Target, a WXG100 family type VII secretion target from Streptomyces: MPNISITYQDVDSAATAMRTSNETVIQPAADAAKAAVDDALANHLIMPNTGGVLTQKYTEFHTQLTELITNISSFADQFVAIKDGMIDLDEQMANNLNNPPAQ

Starting design, a 71-residue minibinder: MRFWDLLEMAKRMERIALKFIKKFNDALKELIDSEDEEEVEEALDELMDIMEDVEGVRKDQEEIRRALRRA

The two are predicted to dock like this:
Amino acid sequence: MPNISITYQDVDSAATAMRTSNETVIQPAADAAKAAVDDALANHLIMPNTGGVLTQKYTEFHTQLTELITNISSFADQFVAIKDGMIDLDEQMANNLNNPPAQ
Amino acid sequence: MRFWDLLEMAKRMERIALKFIKKFNDALKELIDSEDEEEVEEALDELMDIMEDVEGVRKDQEEIRRALRRA
């Protein structure tokens, strides 16, 4: 069915784009930013007590952001799983119409 | 339509994540460059506000997750 096929393909395409962006752009950007901030606080900021507190605050931010990013990939997987379930249901309904259950 | 609304919400969170990195790094730079107490207080308030905004988005993700379980 053209409309159903286009809809399922759109879900797969969106999920792939979300996971690809997440894995190759967004998480690497978060990790690169953390590495740069850690380096700046260790090598360019010579106030050890302030640098330590700011490093800890940035680590908390990076952890929270990583959880946010990870949830996006989890949603992409869940969207595909829901789409697959709809395909299975559609196949069962078509089979029942062609071969009605005994009852 | 509700399913597609949830998908679009999740996609927008990619751009939001990149914005949080920039906002937090800019506020941190202002804190490091600060020359007086008022500038330090403003930069610290901005860092805390950004952390609160991240938590807000994570709460939105819980709502998406809850909605997906009902689908």
């Amino acid at each position: 069915m053209p409309n159903i096929s286009i809809t399922y393909q759109d879900v797969d395409s969106a999920a792939t784009a979300m996971r690809t962006s997440n894995e190759t752009v967004i998480q690497p950007a978060a990790d690169a930013a953390k590495a740069a901030v850690d380096d700046a606080l260790a090598n360019h900021l010579i106030m050890p007590n302030t640098g330590g507190v700011l490093t800890q605050k940035y680590t908390e931010f990076h952890t929270q952001l990583t959880e946010l990013i990870t949830n996006i990939s989890s949603f992409a997987d869940q969207f595909v799983a829901i789409k697959d379930g709809m395909i299975d249901l559609d196949e069962q309904m078509a089979n029942n119409l062609n071969n009605p259950p005994a009852q | 339509m509700r399913f597609w609304d949830l998908l679009e919400m999740a996609k927008r969170m990619e751009r939001i994540a990149l914005k949080f990195i920039k906002k937090f790094n800019d506020a941190l730079k202002e804190l490091i460059d600060s020359e007086d107490e008022e500038e330090v207080e403003e930069a610290l308030d901005e860092l805390m506000d950004i952390m609160e905004d991240v938590e807000g988005v994570r709460k939105d993700q819980e709502e998406i997750r809850r909605a997906l379980r009902r689908a």

The site is a long, mostly hydrophobic surface on the target's helices. Target V11, F75, F79 and I82 lie toward one end, I26, F61, L65 and L68 in the middle, and V37, L41, L54 and Y58 toward the other end. Binder helix 1 runs along this surface, while helix 2 also meets a polar border that includes target Q64, E67 and N71.

All structures and binding outcomes described here are computational predictions, not measurements. Each mutant is made from and compared with the reference, the best design so far, and its substitutions are kept only if it improves on that design.

## Mutant 1: I32L/L68R

Binder I32 touches target L41, and binder L68 sits against target Q78, F79 and I82. Replacing both is predicted to be very harmful. The binder can no longer be placed reliably, so new contacts cannot be assigned. A charge introduced into the hydrophobic patch around target F79 is a likelier cause than the conservative I32L.

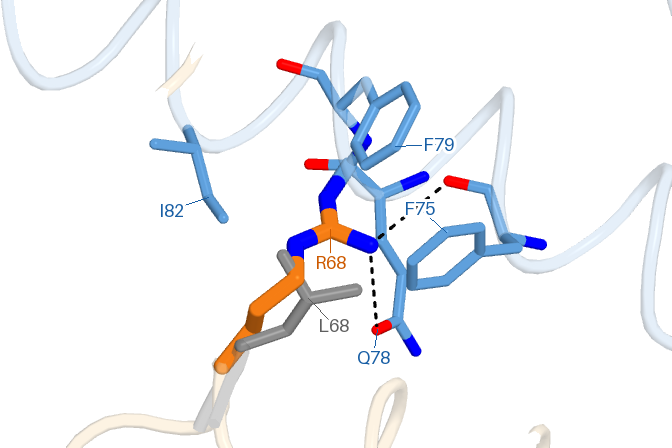
Binder L68R with target F75, Q78, F79 and I82; close-ups show the old side chain in gray, the new one in orange and target residues in blue. Dashes in these pictures mark polar contacts in a single prediction; the description keeps to bonds found in a majority of the models.

## Mutant 2: A17F/Q61M

Binder A17 only grazes target I26, L65, L68 and I69. Binder Q61 hydrogen-bonds to target N71 and the backbone of target L68. This mutant is predicted to be strongly harmful. F17 reaches target L65, L68 and I72, and M61 makes only nonpolar contacts, while binder A10, M13 and F20 lose packing. Crowding by the ring, loss of the hydrogen bonds, or both may be responsible.

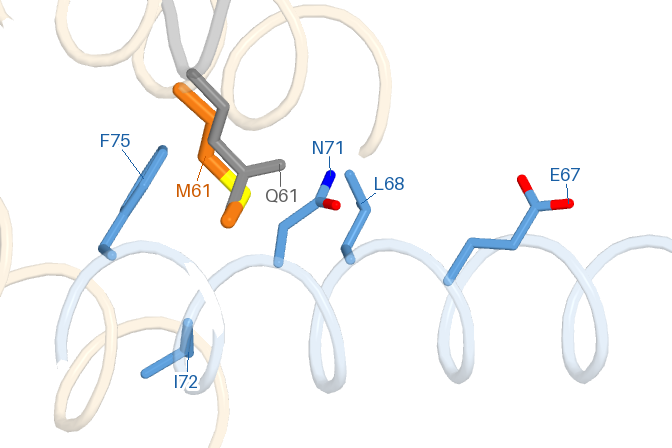
Binder Q61M with target E67, L68, N71, I72 and F75.

## Mutant 3: N25H/R65E

Binder N25 hydrogen-bonds to target Y58, while binder R65 bonds to target N71 and lies against F75. The pair is predicted to be very harmful. H25 finds no stable partner, E65 bonds to target Q78 instead, and binder L28 and L31 leave target L54. Glutamate may be too short to replace arginine across N71 and F75, but either substitution could contribute.

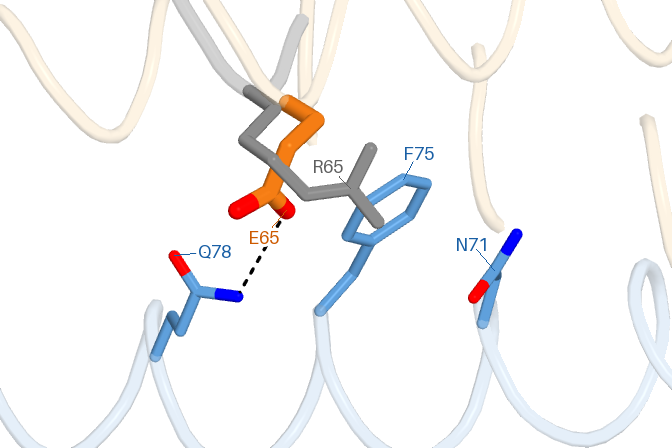
Binder R65E with target N71, F75 and Q78.

## Mutant 4: F20I/L28I

On helix 1, binder F20 contacts target F61, L65 and L68, and binder L28 contacts target V37 and L54. Isoleucine at both positions is predicted to be severely harmful. I20 retains only target F61, and I28 only V37. These short, β-branched side chains probably lack the reach to span neighbouring target residues.

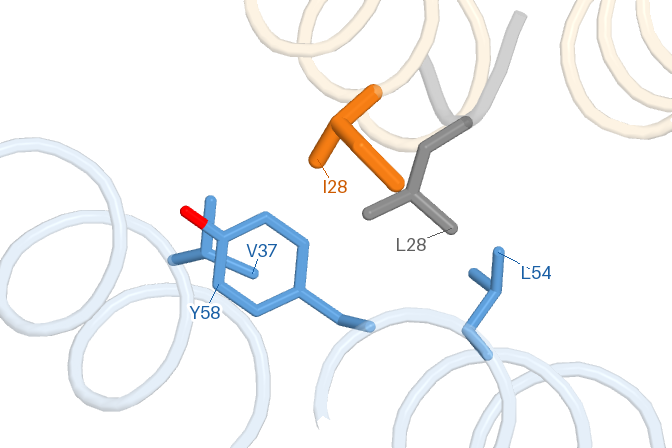
Binder L28I with target V37, L54 and Y58.

## Mutant 5: L28F/A71M

Binder L28 lies between target V37 and L54, and the binder's C-terminal A71 just brushes target I82. The mutant is predicted to be helpful and becomes the reference. F28 keeps the leucine's partners and adds target Y58, while M71 settles against I82. Extra hydrophobic burial at both ends of the site is a plausible reason, although the two contributions cannot be separated.

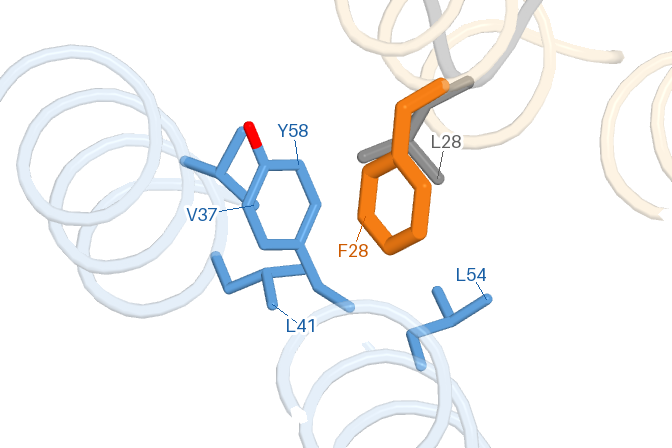
Binder L28F with target V37, L41, L54 and Y58.

## Mutant 6: N25W/M51W

In the new reference, binder N25 hydrogen-bonds to target Y58 and the backbone of A33, and binder M51 rests on target E60 and F61. The two tryptophans are predicted to be harmful. W25 moves to target A36 and V37, and W51 adds target Q64. However, binder F20 loses target F61 and L65, and binder F28 loses L54, suggesting that the large rings disturb packing nearby.

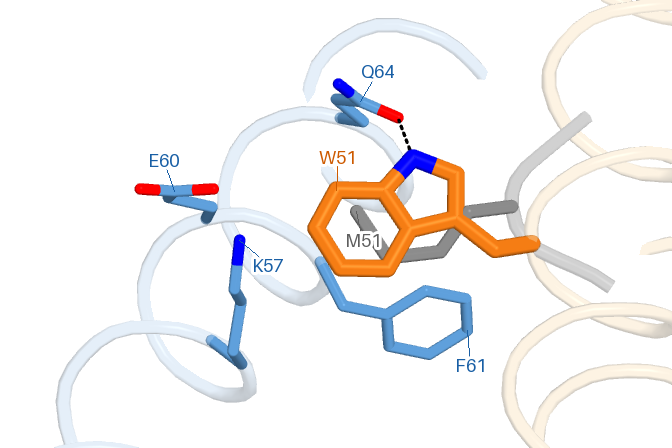
Binder M51W with target K57, E60, F61 and Q64.

## Mutant 7: E14F/Q61M

Binder E14 sits among target M18, I26 and I72, and binder Q61 bonds to target N71 and the L68 backbone. Making both nonpolar is predicted to be very harmful. No dependable arrangement of the complex emerges, so contacts cannot explain the result. Q61M is shared with mutant 2, which suggests that the glutamine matters, though a rigid ring at position 14 may also fit poorly.

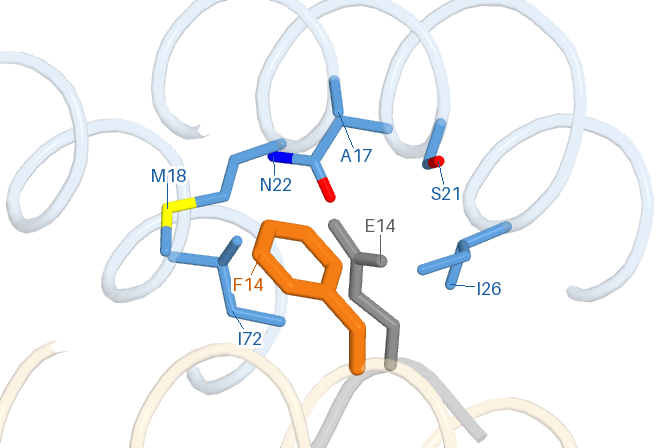
Binder E14F with target M18, S21, N22, I26 and I72.

## Mutant 8: A10F/I21E

Binder A10 faces target F75 and F79, and binder I21 fits against target A29, A30 and L65. The combination is predicted to be strongly harmful. F10 adds target M18, I72 and A76, but E21 loses A30, and binder L7, E14 and F20 also lose contacts. Burying a carboxylate is probably costly, and the new ring may push its neighbours away from the target.

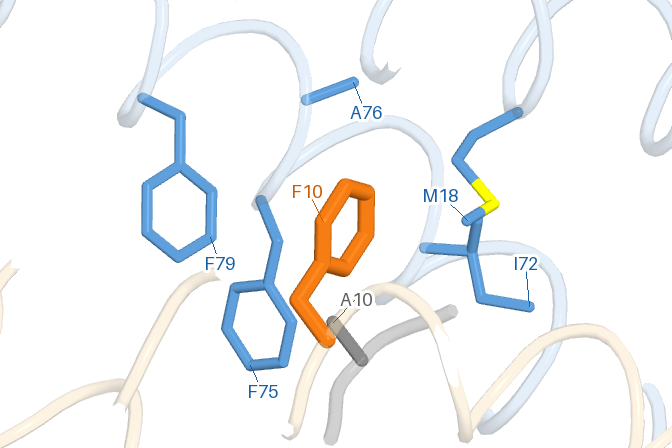
Binder A10F with target M18, I72, F75, A76 and F79.

## Mutant 9: F28M/R58K

Binder F28 touches target V37, L54 and Y58, and binder R58 forms a salt bridge with target E67. These substitutions are predicted to be harmless, leaving the reference in place. M28 reaches the same partners, and K58 keeps the salt bridge while adding a hydrogen bond to target Q64. Position 28 appears to need hydrophobic reach more than aromaticity.

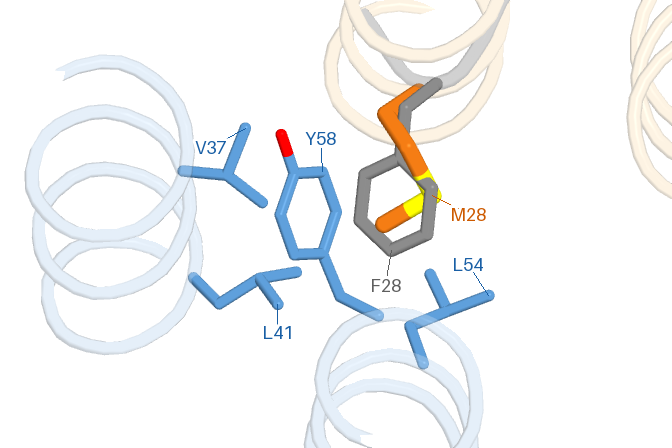
Binder F28M with target V37, L41, L54 and Y58.

## Mutant 10: L7I/E14Q

Binder L7 contacts target A14 and F79, while binder E14 lies against target M18, I26 and I72. The pair is predicted to be helpful, and both substitutions join L28F/A71M in the reference. I7 keeps only F79. Q14 preserves the glutamate's packing and hydrogen-bonds to target N22 and the M18 backbone. A neutral amide is easier to bury than a carboxylate and can donate hydrogen bonds, which may explain the gain, though a contribution from L7I is not excluded.

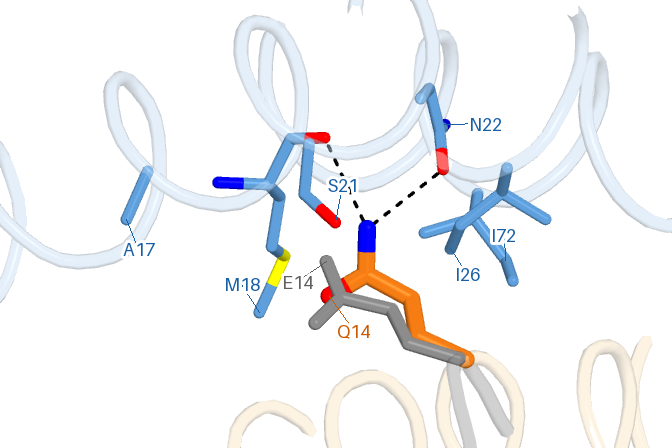
Binder E14Q with target M18, S21, N22, I26 and I72.

## Mutant 11: D33K/M51Q

Binder D33 has no consistent target partner, and binder M51 rests on target E60 and F61. The change is predicted to be harmless and is not kept. K33 only skims target H44, while Q51 hydrogen-bonds to target K57 and Q64. At this border of the site, polar contacts seem able to stand in for nonpolar ones.

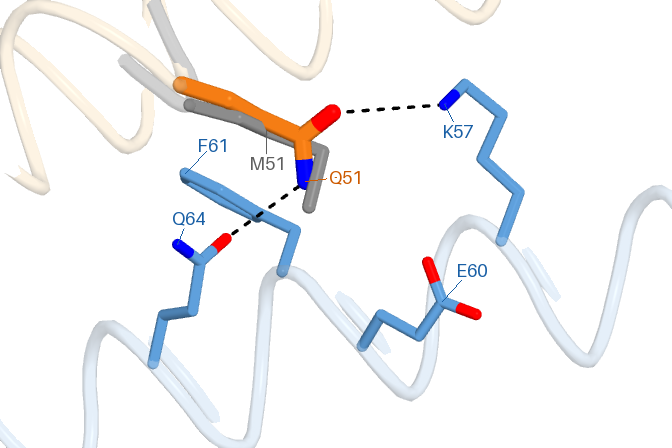
Binder M51Q with target K57, E60, F61 and Q64.

## Mutant 12: I7V/L68K

Binder I7 touches target F79, and binder L68 nestles among target F75, Q78, F79 and I82. This mutant is predicted to be very harmful. V7 still reaches F79, but K68 trades the leucine's packing for a hydrogen bond to Q78, and binder W4 and N25 lose contacts too. Together with mutant 1, this suggests that binder position 68 needs a hydrophobic side chain.

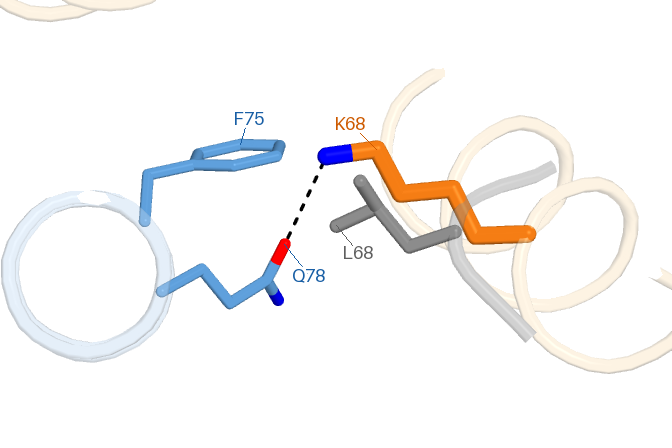
Binder L68K with target F75 and Q78, the old binder superimposed on the new pose.

## Mutant 13: F20W/N25S

Binder F20 contacts target F61 and L65, while binder N25 touches target A33 and hydrogen-bonds to Y58. Substituting both is predicted to be harmful. W20 keeps only F61, S25 hardly reaches A33, and binder F28 and I32 lose target Y58 and L41, respectively. The indole may be the wrong shape for the middle of the site, and serine may leave a gap.

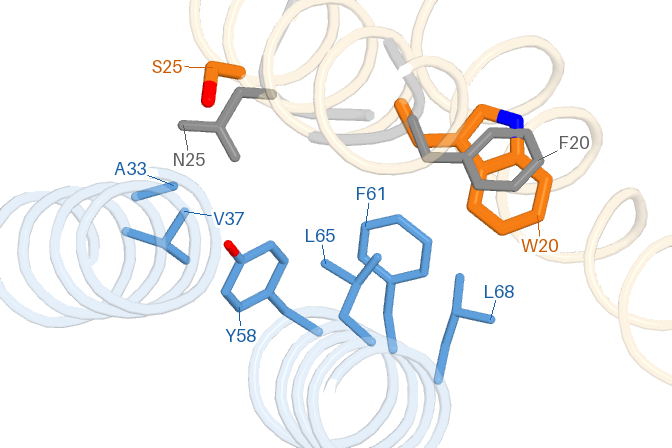
Binder F20W/N25S with target A33, V37, Y58, F61, L65 and L68.

## Mutant 14: F3E/N25F

Binder F3 covers target V11, F79, I82 and M86, and binder N25 bonds to target Y58. The pair is predicted to be harmless, and the reference stands. E3 retains F79 and I82, while F25 lies on target A33, A36 and V37. The hydrogen bond to Y58 thus appears dispensable when suitable packing replaces it. Near the binder's N terminus, a charge can probably stay solvated.

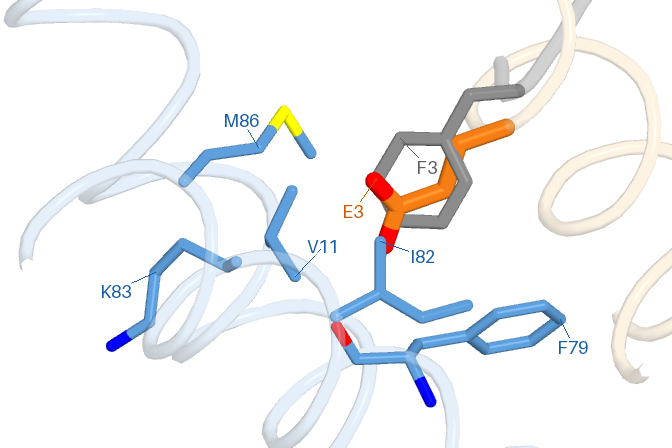
Binder F3E with target V11, F79, I82, K83 and M86.

## Mutant 15: F3L/I32L

Binder F3 meets target V11, F79, I82 and M86, and at the opposite end binder I32 meets target L41. Leucine at both is predicted to be harmless and is not carried forward. L3 keeps F79 and I82, and L32 exchanges the L41 contact for a backbone hydrogen bond to target H44. Tolerance of I32L here points further to L68R as the problem in mutant 1.

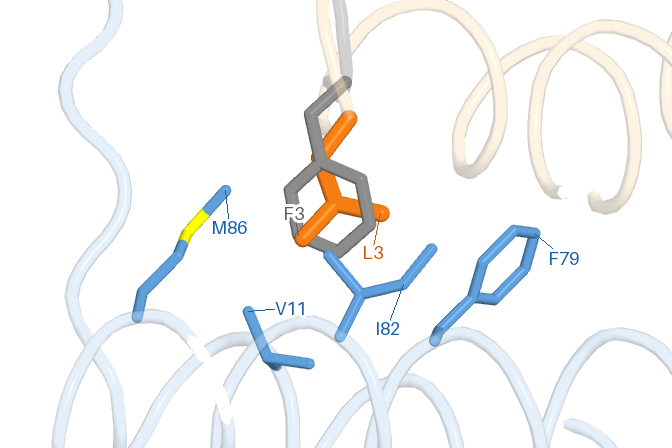
Binder F3L with target V11, F79, I82 and M86.

## Mutant 16: I21F/F24L

Binder I21 fits against target A29, A30 and L65, and binder F24 against target Y58 and F61. The mutant is predicted to be severely harmful. F21 loses A29 and extends to target I26 and I69. L24 keeps its partners, but binder F20, N25 and M51 lose packing. Redistributing bulk probably spoils the close fit at the centre, even though both positions stay hydrophobic.

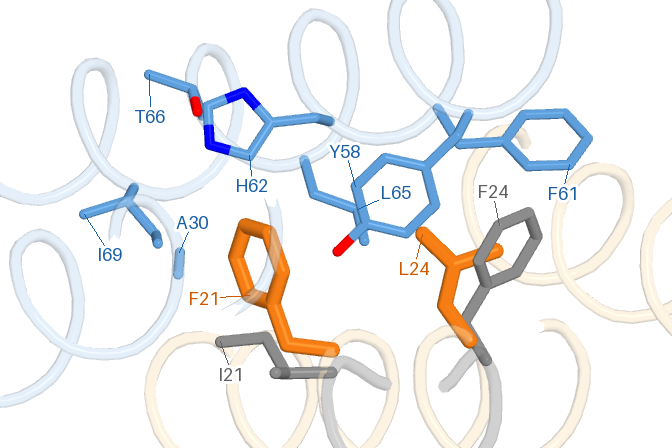
Binder I21F/F24L with target A30, Y58, F61, L65 and I69.

## Mutant 17: F28M/R58L

Binder F28 spans target V37, L54 and Y58, and binder R58 pairs with target E67. Their replacement is predicted to be harmless, so the reference is unchanged. M28 again preserves the ring's contacts, while L58 lies against target Q64, E67 and L68, and binder E55 gains a hydrogen bond to Q64. These contacts may offset the lost salt bridge.

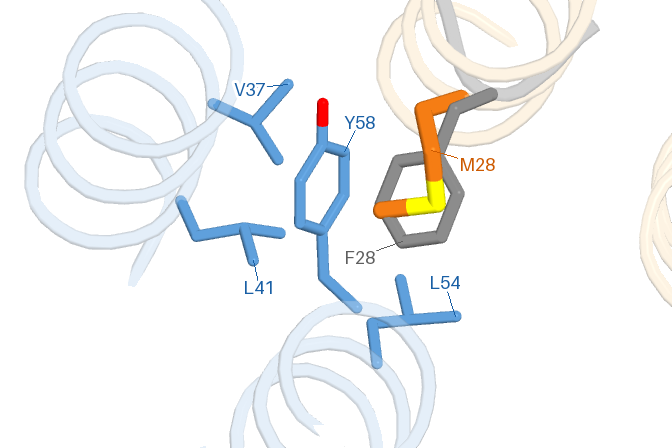
Binder F28M with target V37, L41, L54 and Y58.

## Final design and target preferences

The best design carries L7I/E14Q/L28F/A71M. It is predicted to be far better than the starting design, and its interface is modelled with confidence.

Final sequence: MRFWDLIEMAKRMQRIALKFIKKFNDAFKELIDSEDEEEVEEALDELMDIMEDVEGVRKDQEEIRRALRRM

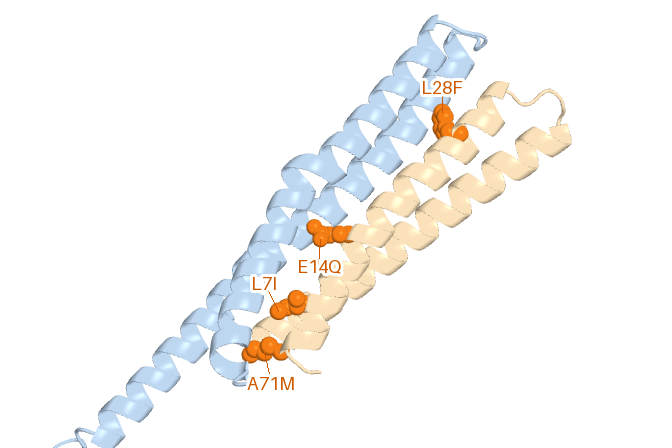
The whole final complex, with the target in pale blue, the binder in pale orange and the side chains of L7I/E14Q/L28F/A71M as orange spheres.

The predictions favor a closely fitted hydrophobic face on binder helix 1, with F20, I21 and F24 set against the region of target A30, Y58, F61 and L65. Binder position 28 suits phenylalanine or methionine, either of which spans target V37, L54 and Y58. At the other end, the patch around target F79 and I82 favors leucine at binder position 68 and possibly methionine at 71.

Among polar residues, the predictions favor binder Q14 bonded to target N22 and the M18 backbone, and binder Q61 and R65 bonded to target N71. Binder positions 3, 32, 33 and 58 are more permissive. Position 51 accepts methionine or glutamine, and 25 accepts asparagine or phenylalanine, though mutants with histidine, serine or tryptophan there fare worse.

Because substitutions come in pairs, these assignments remain inferences. With that caveat, the predictions disfavor charge at binder positions 21 and 68, methionine at 61, glutamate at 65, large rings in place of A10 or A17, and changes of size or shape at 20, 21 and 24.